The target is a putative pterin-4-alpha-carbinolamine dehydratase from a Pseudonocardiales bacterium, possibly a single domain of the protein. The binder is a 119-residue nanobody, and both chains are numbered sequentially, without an antibody numbering scheme.

Target sequence: MSARDLATRSCKDCTPGAERLEDAQAAELHLQIDAAWERAADQVIRRVFTFSNFREPFALATQIALLAESQGHHPDLEVSWGKLTVTFTTHHAGGLTESDFVMAAKIDAFAPT

Starting nanobody: QVQLVESGGGLVQAGGSLRLSCAASGIISRIKSMGWYRQAPGKERELVAGISARDGRTYYADSVKGRFTISRDNAKNTVYLQMNSLKPEDTAVYYCAAWLGISLEDRYWGQGTQVTVSS

Backbone model:
């Protein structure tokens, strides 16, 4: 079938990355990211990194910010002495989307253990 | 790609137990997590249990917590679902699933195995 036919139809199996996930879908994706990511009922995923200085949480936040800018999907970042909190949600979807979990997985690839 | 083969379904009395198996083959090194879904007649397919290939962390739907246990044998590339204290409402086709990436389109399904719980 032509691409034109697909573009004009509603497709329940077509999931753009911006659609809000059902709870079961979010639970599936949560199994694929680091266990330190918490998924709360308020439709966010959040991870707290701890350190023994200010420099390291600031550096990690900077690395995450650069990644977020390159990917077009941004977290809330809270940096304090010894601590970085990273929170993802998709505001225009009113909850979690695949993009939130993609970002968490990308952070997992370079975050300190 | 990945192929998934379920076994272990059948007919059992309420209160009984069954153990489902799902053997994975193909490009199994790419699997990020595996799990079990079920679909009762006239209902949508629902996630029952999942297990992370990353760290063995598990998930259970509220309706099965305390009764079902998911486990994985990495040497056999097989995931098990131990189903205890079965109820008639557990009657469904049970599908094994594997995820090879974050996208929900990266899911692979088995053909399903019937579980029937009689009163």
């Amino acid at each position: 079938m032509s691409a034109r036919d697909l573009a004009t139809r509603s497709c329940k199996d077509c999931t753009p990355g911006a659609e809000r996930l059902e709870d079961a879908q979010a639970a599936e994706l949560h199994l694929q990211i680091d266990a330190a990511w918490e998924r709360a009922a308020d439709q966010v995923i959040r991870r707290v990194f701890t350190f023994s200085n200010f420099r390291e949480p600031f550096a990690l936040a900077t690395q995450i910010a650069l990644l977020a800018e390159s990917q077009g999907h941004h977290p809330d970042l809270e940096v304090s002495w010894g601590k970085l909190t990273v929170t993802f949600t998709t505001h225009h979807a009113g909850g979690l989307t695949e993009s939130d979990f993609v970002m968490a997985a990308k952070i997992d690839a370079f975050a300190p253990t | 790609q990945v192929q998934l083969v379920e076994s272990g379904g059948g007919l059992v009395q309420a209160g009984g137990s069954l153990r489902l198996s799902c053997a994975a083959s193909g490009i199994i090194s790419r699997i990020k997590s595996m799990g079990w879904y079920r679909q009762a007649p006239g209902k949508e397919r629902e996630l029952v249990a999942g297990i992370s290939a990353r760290d063995g962390r598990t998930y259970y739907a509220d309706s099965v917590k305390g009764r079902f246990t998911i486990s994985r044998d990495n040497a056999k590339n097989t995931v098990y679902l131990q189903m205890n204290s079965l109820k008639p409402e557990d009657t469904a086709v049970y599908y094994c699933a594997a995820w090879l990436g974050i996208s929900l389109e990266d899911r692979y399904w088995g053909q399903g195995t019937q579980v029937t719980v009689s009163s």

The site is mainly helical, comprising target A24 to Q32, the loop from I33 to A35, and a second helical stretch from E98 to A105. The nanobody's CDR2 lies near target L31 and the loop, while CDR3 reaches target E28, Q32 and the second stretch. All structures and binding effects described here are computed, and none is measured. Substitutions always refer to the nanobody, and each mutant is built on and compared with the running best.

The first mutant, R54N/L104K, replaces a CDR2 arginine that forms a salt bridge with target D34 and a CDR3 leucine whose backbone hydrogen-bonds to target E98. Predicted affinity increases, and both substitutions are carried forward. N54 has no steady contact, K104 only grazes target E98, and nanobody W99 gains contact with target Q32. Lysine may suit the acidic neighbor, but the contacts do not clearly explain the gain.

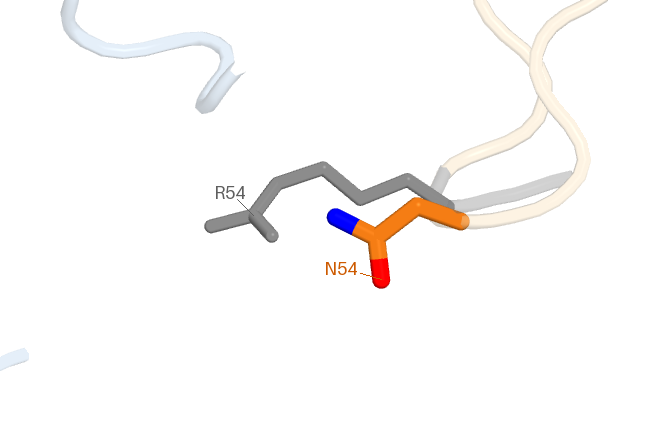
R54N, with the old binder laid onto the new pose and no target residue near enough to draw; close-ups show old side chains in gray, new ones in orange and target residues in blue. Dashes in these pictures mark polar contacts in a single prediction; some don't hold up in repeat predictions, and the text doesn't count them.

In T58V/D106R/R107N, T58 lies at the fringe of target L31, D106 has no steady partner, and R107 forms a salt bridge with target E28. The mutant scores below the running best. V58 remains peripheral, and neither R106 nor N107 holds a contact. Losing the charge pair is the likeliest cause.

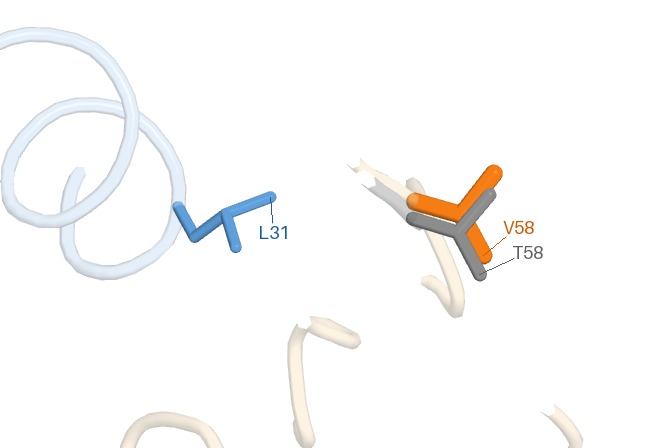
T58V beside target L31.

Y59V/S103L/D106R changes a CDR2 tyrosine resting on target A27, a CDR3 serine that brushes target R9, and the unpartnered D106. It is predicted to bind more tightly and becomes the running best, keeping all three substitutions. V59 contacts both target A27 and L31, L103 meets target V102, and framework Y37 gains packing against target E28. Aliphatic side chains plausibly suit these nonpolar patches, although no single substitution can be credited.

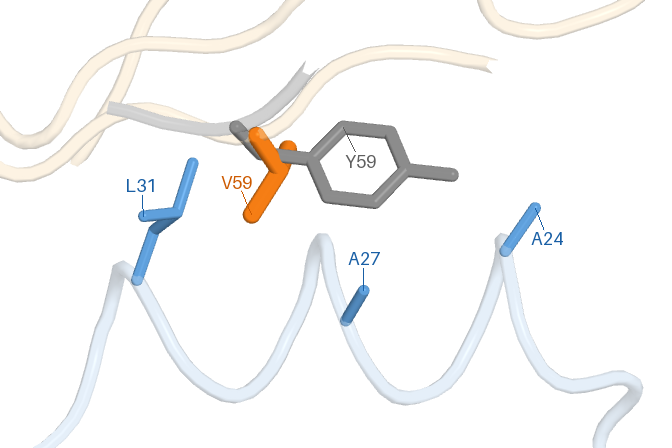
Y59V with target A24, A27 and L31.

K32S/W99K/I102Y alters three central residues. K32, in CDR1, lies against target Q32, and W99 hydrogen-bonds to target E28 while covering E28, L29 and Q32. I102 sits among target L29, Q32, E98, F101 and V102, with a backbone hydrogen bond to Q32. Predicted affinity decreases sharply, and the complex cannot be modelled reliably. Lysine may replace the indole's nonpolar surface poorly, and tyrosine may crowd the space that isoleucine fills.

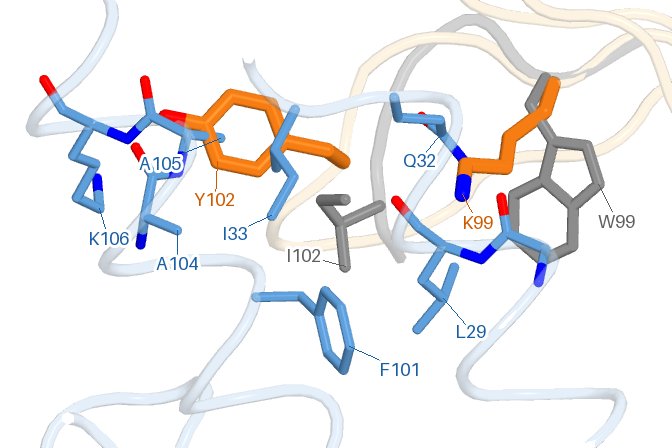
I102Y and W99K laid onto the earlier pose, with target residues including E28, L29, Q32 and F101.

K32T/W99Y again replaces the lysine against target Q32 and the tryptophan spanning target E28, L29 and Q32. The pair is predicted to be very harmful, and no dependable binding geometry emerges. Threonine may be too short to reach its partner, or tyrosine's hydroxyl may sit badly at position 99.

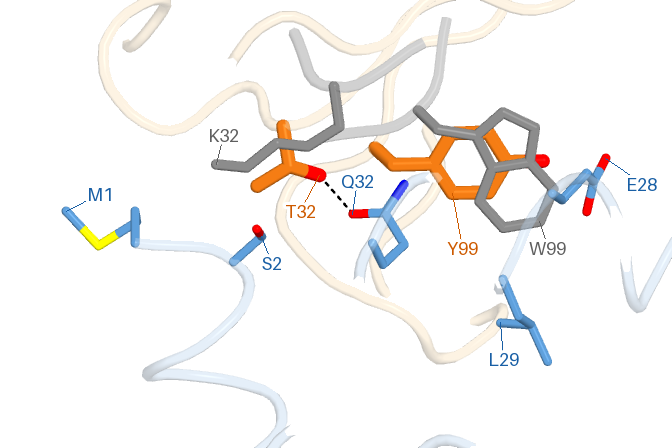
W99Y and K32T with target M1, S2, E28, L29 and Q32.

I51P/G101S changes a CDR2 isoleucine marginally touching target L31 and a CDR3 glycine whose backbone hydrogen-bonds to target Q32. This mutant scores far below the running best, and its placement is uncertain. Proline could distort the strand leading into CDR2, while even a small side chain at 101 could hinder the backbone's close approach.

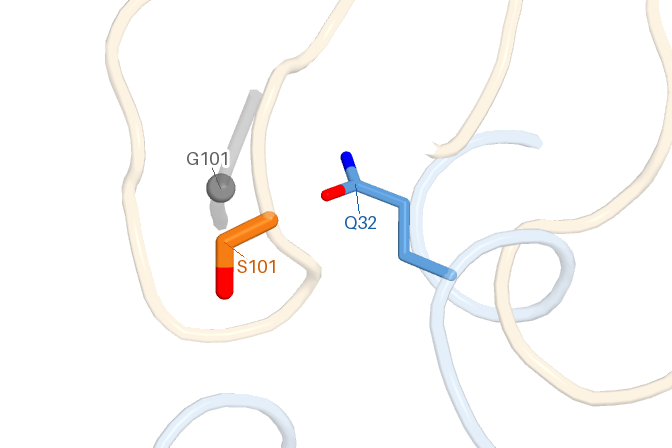
G101S laid onto the earlier pose, beside target Q32.

In K32R/D55S, the outgoing lysine contacts target Q32 and the outgoing CDR2 aspartate skims target A35. Much weaker binding is predicted, with no trustworthy arrangement of the chains. Arginine preserves the charge, so its bulkier tip may be at fault, or D55 may help shape its loop.

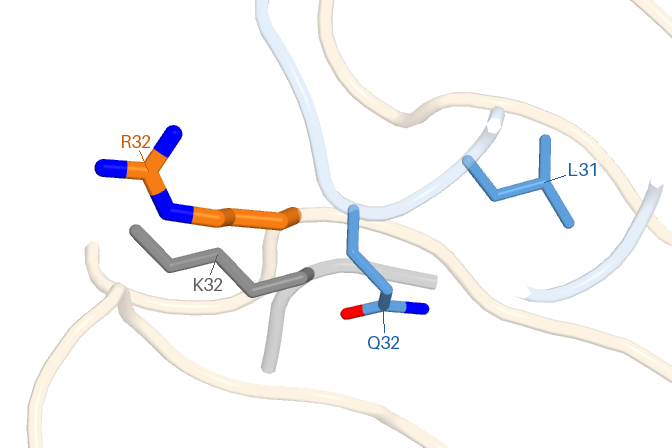
K32R with target L31 and Q32.

G50L/R57I replaces a CDR2 glycine at the edge of target L31, together with an arginine that hydrogen-bonds to the backbone of target H30 and I33 and lies across L31 and A35. Predicted affinity decreases steeply, and the binding mode is unresolved. Arginine is well suited to the carbonyls exposed at a helix end, which isoleucine cannot hydrogen-bond to. Leucine at 50 may also lack room.

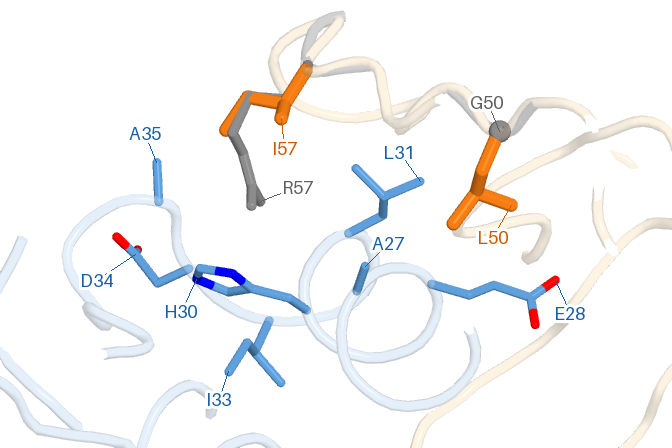
R57I and G50L laid onto the earlier pose, with target residues including H30, L31, I33 and A35.

T58L/G101D alters the threonine bordering target L31 and the glycine bonded to target Q32. It scores far below the running best. L58 stays peripheral and D101 has no steady contact. Nanobody K32 and the I102 backbone lose their hold on target Q32, W99 leaves target L29, and L103 gains target A105 and K106. This pattern suggests that the added side chain at 101 displaces CDR3.

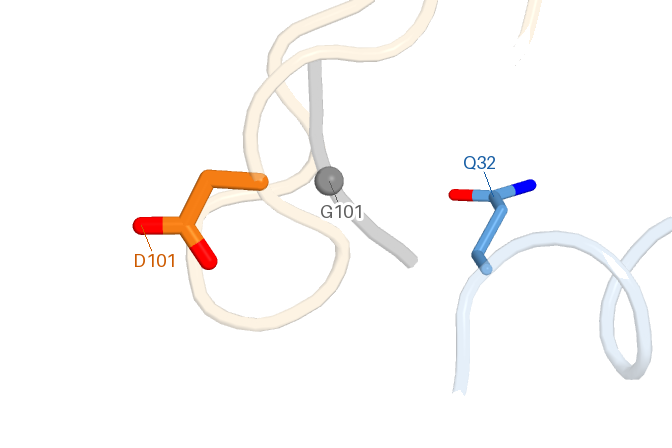
G101D beside target Q32.

S52G/R57T/G101Q changes a CDR2 serine that touches target L31 and hydrogen-bonds to its backbone, the arginine bonded to target H30 and I33, and the glycine at target Q32. The combination is predicted to be severely harmful and yields no credible docking. All three residues anchor the same helix end, so several hydrogen bonds are probably lost together.

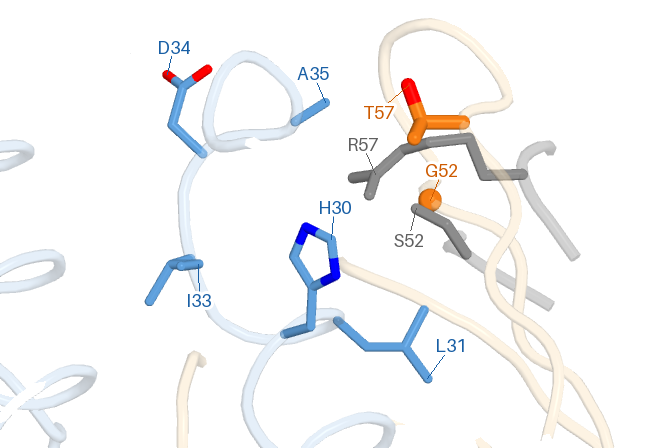
R57T and S52G with target H30, L31, I33, D34 and A35.

R57K/G101E also replaces the arginine at the backbone of target H30 and I33 and the glycine bonded to target Q32. The mutant is predicted to bind far more weakly, and its orientation is poorly defined. Lysine keeps the charge but lacks the forked guanidinium that can span separate carbonyls. Glutamate at 101 could equally account for the loss.

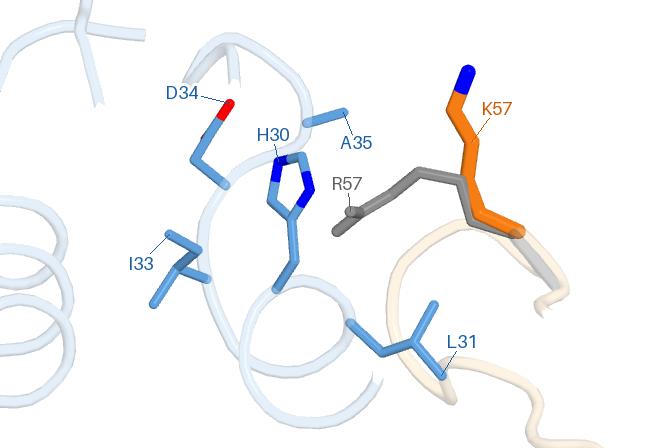
R57K laid onto the earlier pose, with target H30, L31, I33, D34 and A35.

W99Q/I102M replaces the tryptophan over target E28, L29 and Q32 and the isoleucine between the two helical stretches. Predicted affinity decreases greatly. Q99 makes only glancing contact with target E28 and Q32. M102 retains most of isoleucine's neighbors and adds target L6, but loses E98 and the hydrogen bond to Q32. Nanobody S33 and L103 gain target L31 and R9, respectively, which apparently cannot offset the lost packing at 99.

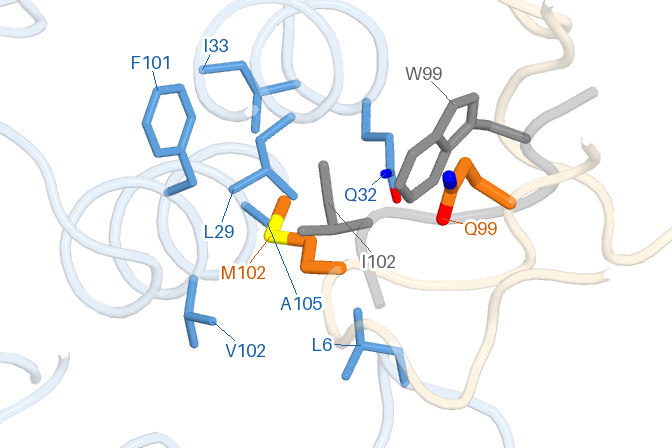
I102M and W99Q with target residues including L6, L29, Q32, F101 and V102.

V59L/W99L changes the valine on target A27 and L31 and the tryptophan hydrogen-bonded to target E28. The pair is predicted to be harmless, scoring about level with the running best, and is not carried forward. L59 adds contact with target E28, while L99 still lies against target E28 and Q32 without the hydrogen bond. Framework L47 loses target A24, and I102 loses its backbone bond to target Q32. Nonpolar packing at 99 may thus matter more than the indole's hydrogen bond, although L59 could be compensating.

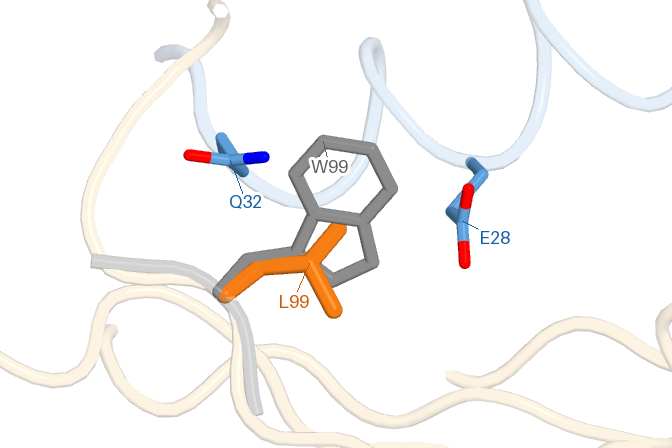
W99L with target E28 and Q32, the old binder laid onto the new pose.

S52A/V59Y removes the hydroxyl that bonds to the backbone of target L31 and returns the valine on target A27 and L31 to tyrosine. Predicted affinity decreases. A52 still touches target L31 without the bond, Y59 keeps valine's partners, and nanobody S33 gains target L31. However, L47 leaves target A24, and W99 and G101 lose their hydrogen bonds to target E28 and Q32. The missing hydroxyl or the larger ring may shift the whole interface.

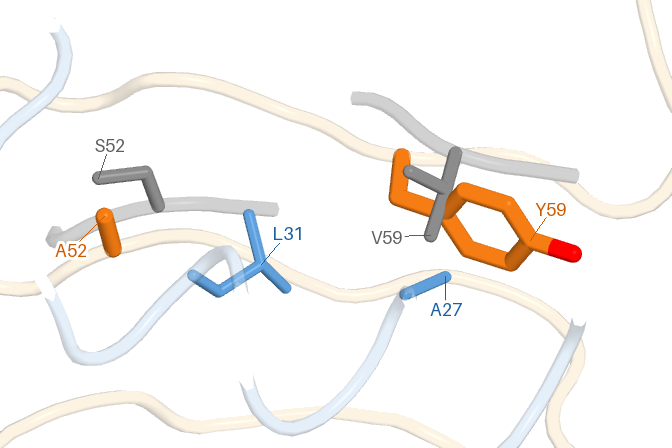
V59Y and S52A with target A27 and L31.

S52V/I102N/L103N alters the serine bonded to target L31, the isoleucine among target L29, F101 and V102, and the leucine on target V102. It scores far below the running best, with no convincing model of the complex. Asparagines are probably too polar for this hydrophobic patch, and valine cannot supply serine's hydrogen bond.

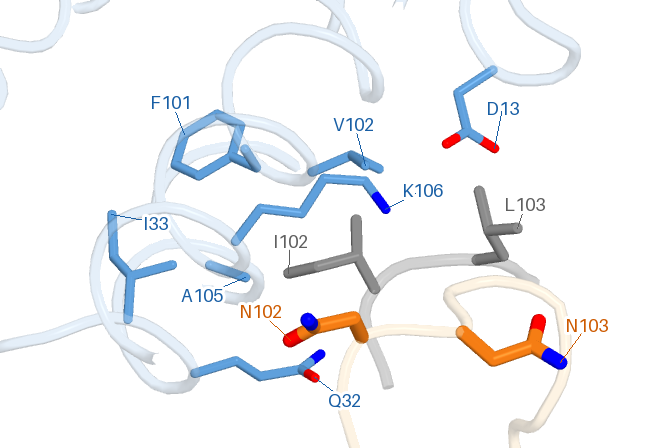
I102N and L103N laid onto the earlier pose, with target residues including Q32, F101, V102 and A105.

S52T/D55I replaces the serine at the backbone of target L31 and the aspartate just reaching target A35. Predicted affinity decreases markedly, and the nanobody finds no well-defined position. Threonine retains a hydroxyl, so its extra methyl may not fit, or the loss of D55 may disturb CDR2.

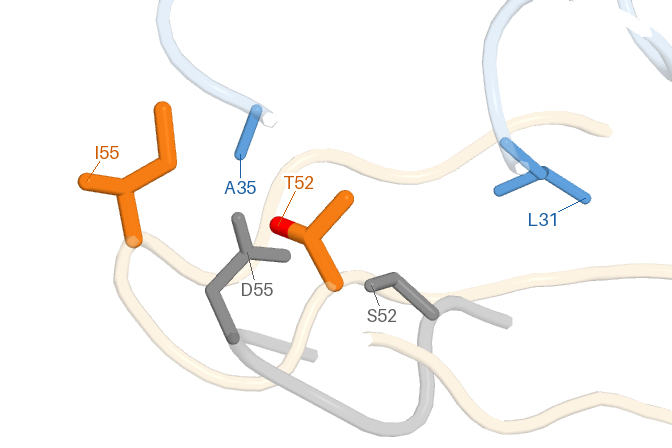
S52T and D55I with target L31 and A35.

The best design overall is R54N/Y59V/S103L/L104K/D106R. It scores far above the starting nanobody, and its predicted interface is of moderate confidence.

Final nanobody: QVQLVESGGGLVQAGGSLRLSCAASGIISRIKSMGWYRQAPGKERELVAGISANDGRTVYADSVKGRFTISRDNAKNTVYLQMNSLKPEDTAVYYCAAWLGILKERRYWGQGTQVTVSS

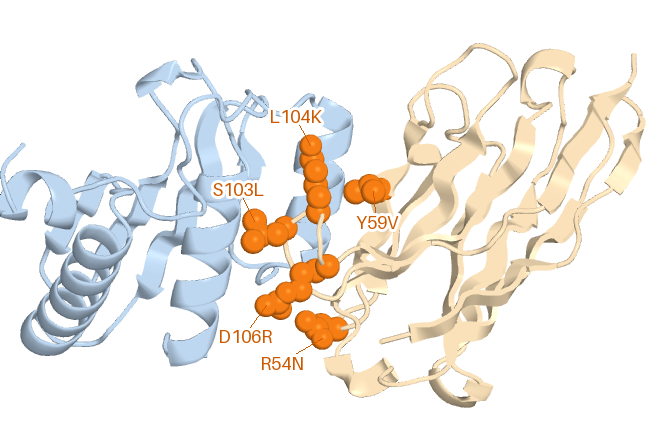
The final complex, with the target in pale blue, the nanobody in pale orange and side chains that differ from the start as orange spheres.

The predictions favor a binder that hydrogen-bonds to the helix end at target H30 to I33 and covers the nonpolar surface on either side. In CDR2, this means a small hydroxyl at S52, a guanidinium at R57, and valine or perhaps leucine at 59 over target A27 and L31. In CDR3, it means tryptophan or possibly leucine at 99, glycine at 101, and aliphatic I102 and L103 against target L29, F101 and V102. Nanobody K32 rests on target Q32, Y37 and L47 flank target E28, and K104 meets target E98, whereas the salt bridge to target D34 appears dispensable.

The predictions disfavor any tested side chain at 101, polar replacements at 99 and 102, and changes to K32, S52 or R57, even conservative ones. Because every mutant combines substitutions, these preferences are inferred from recurring patterns rather than from isolated effects.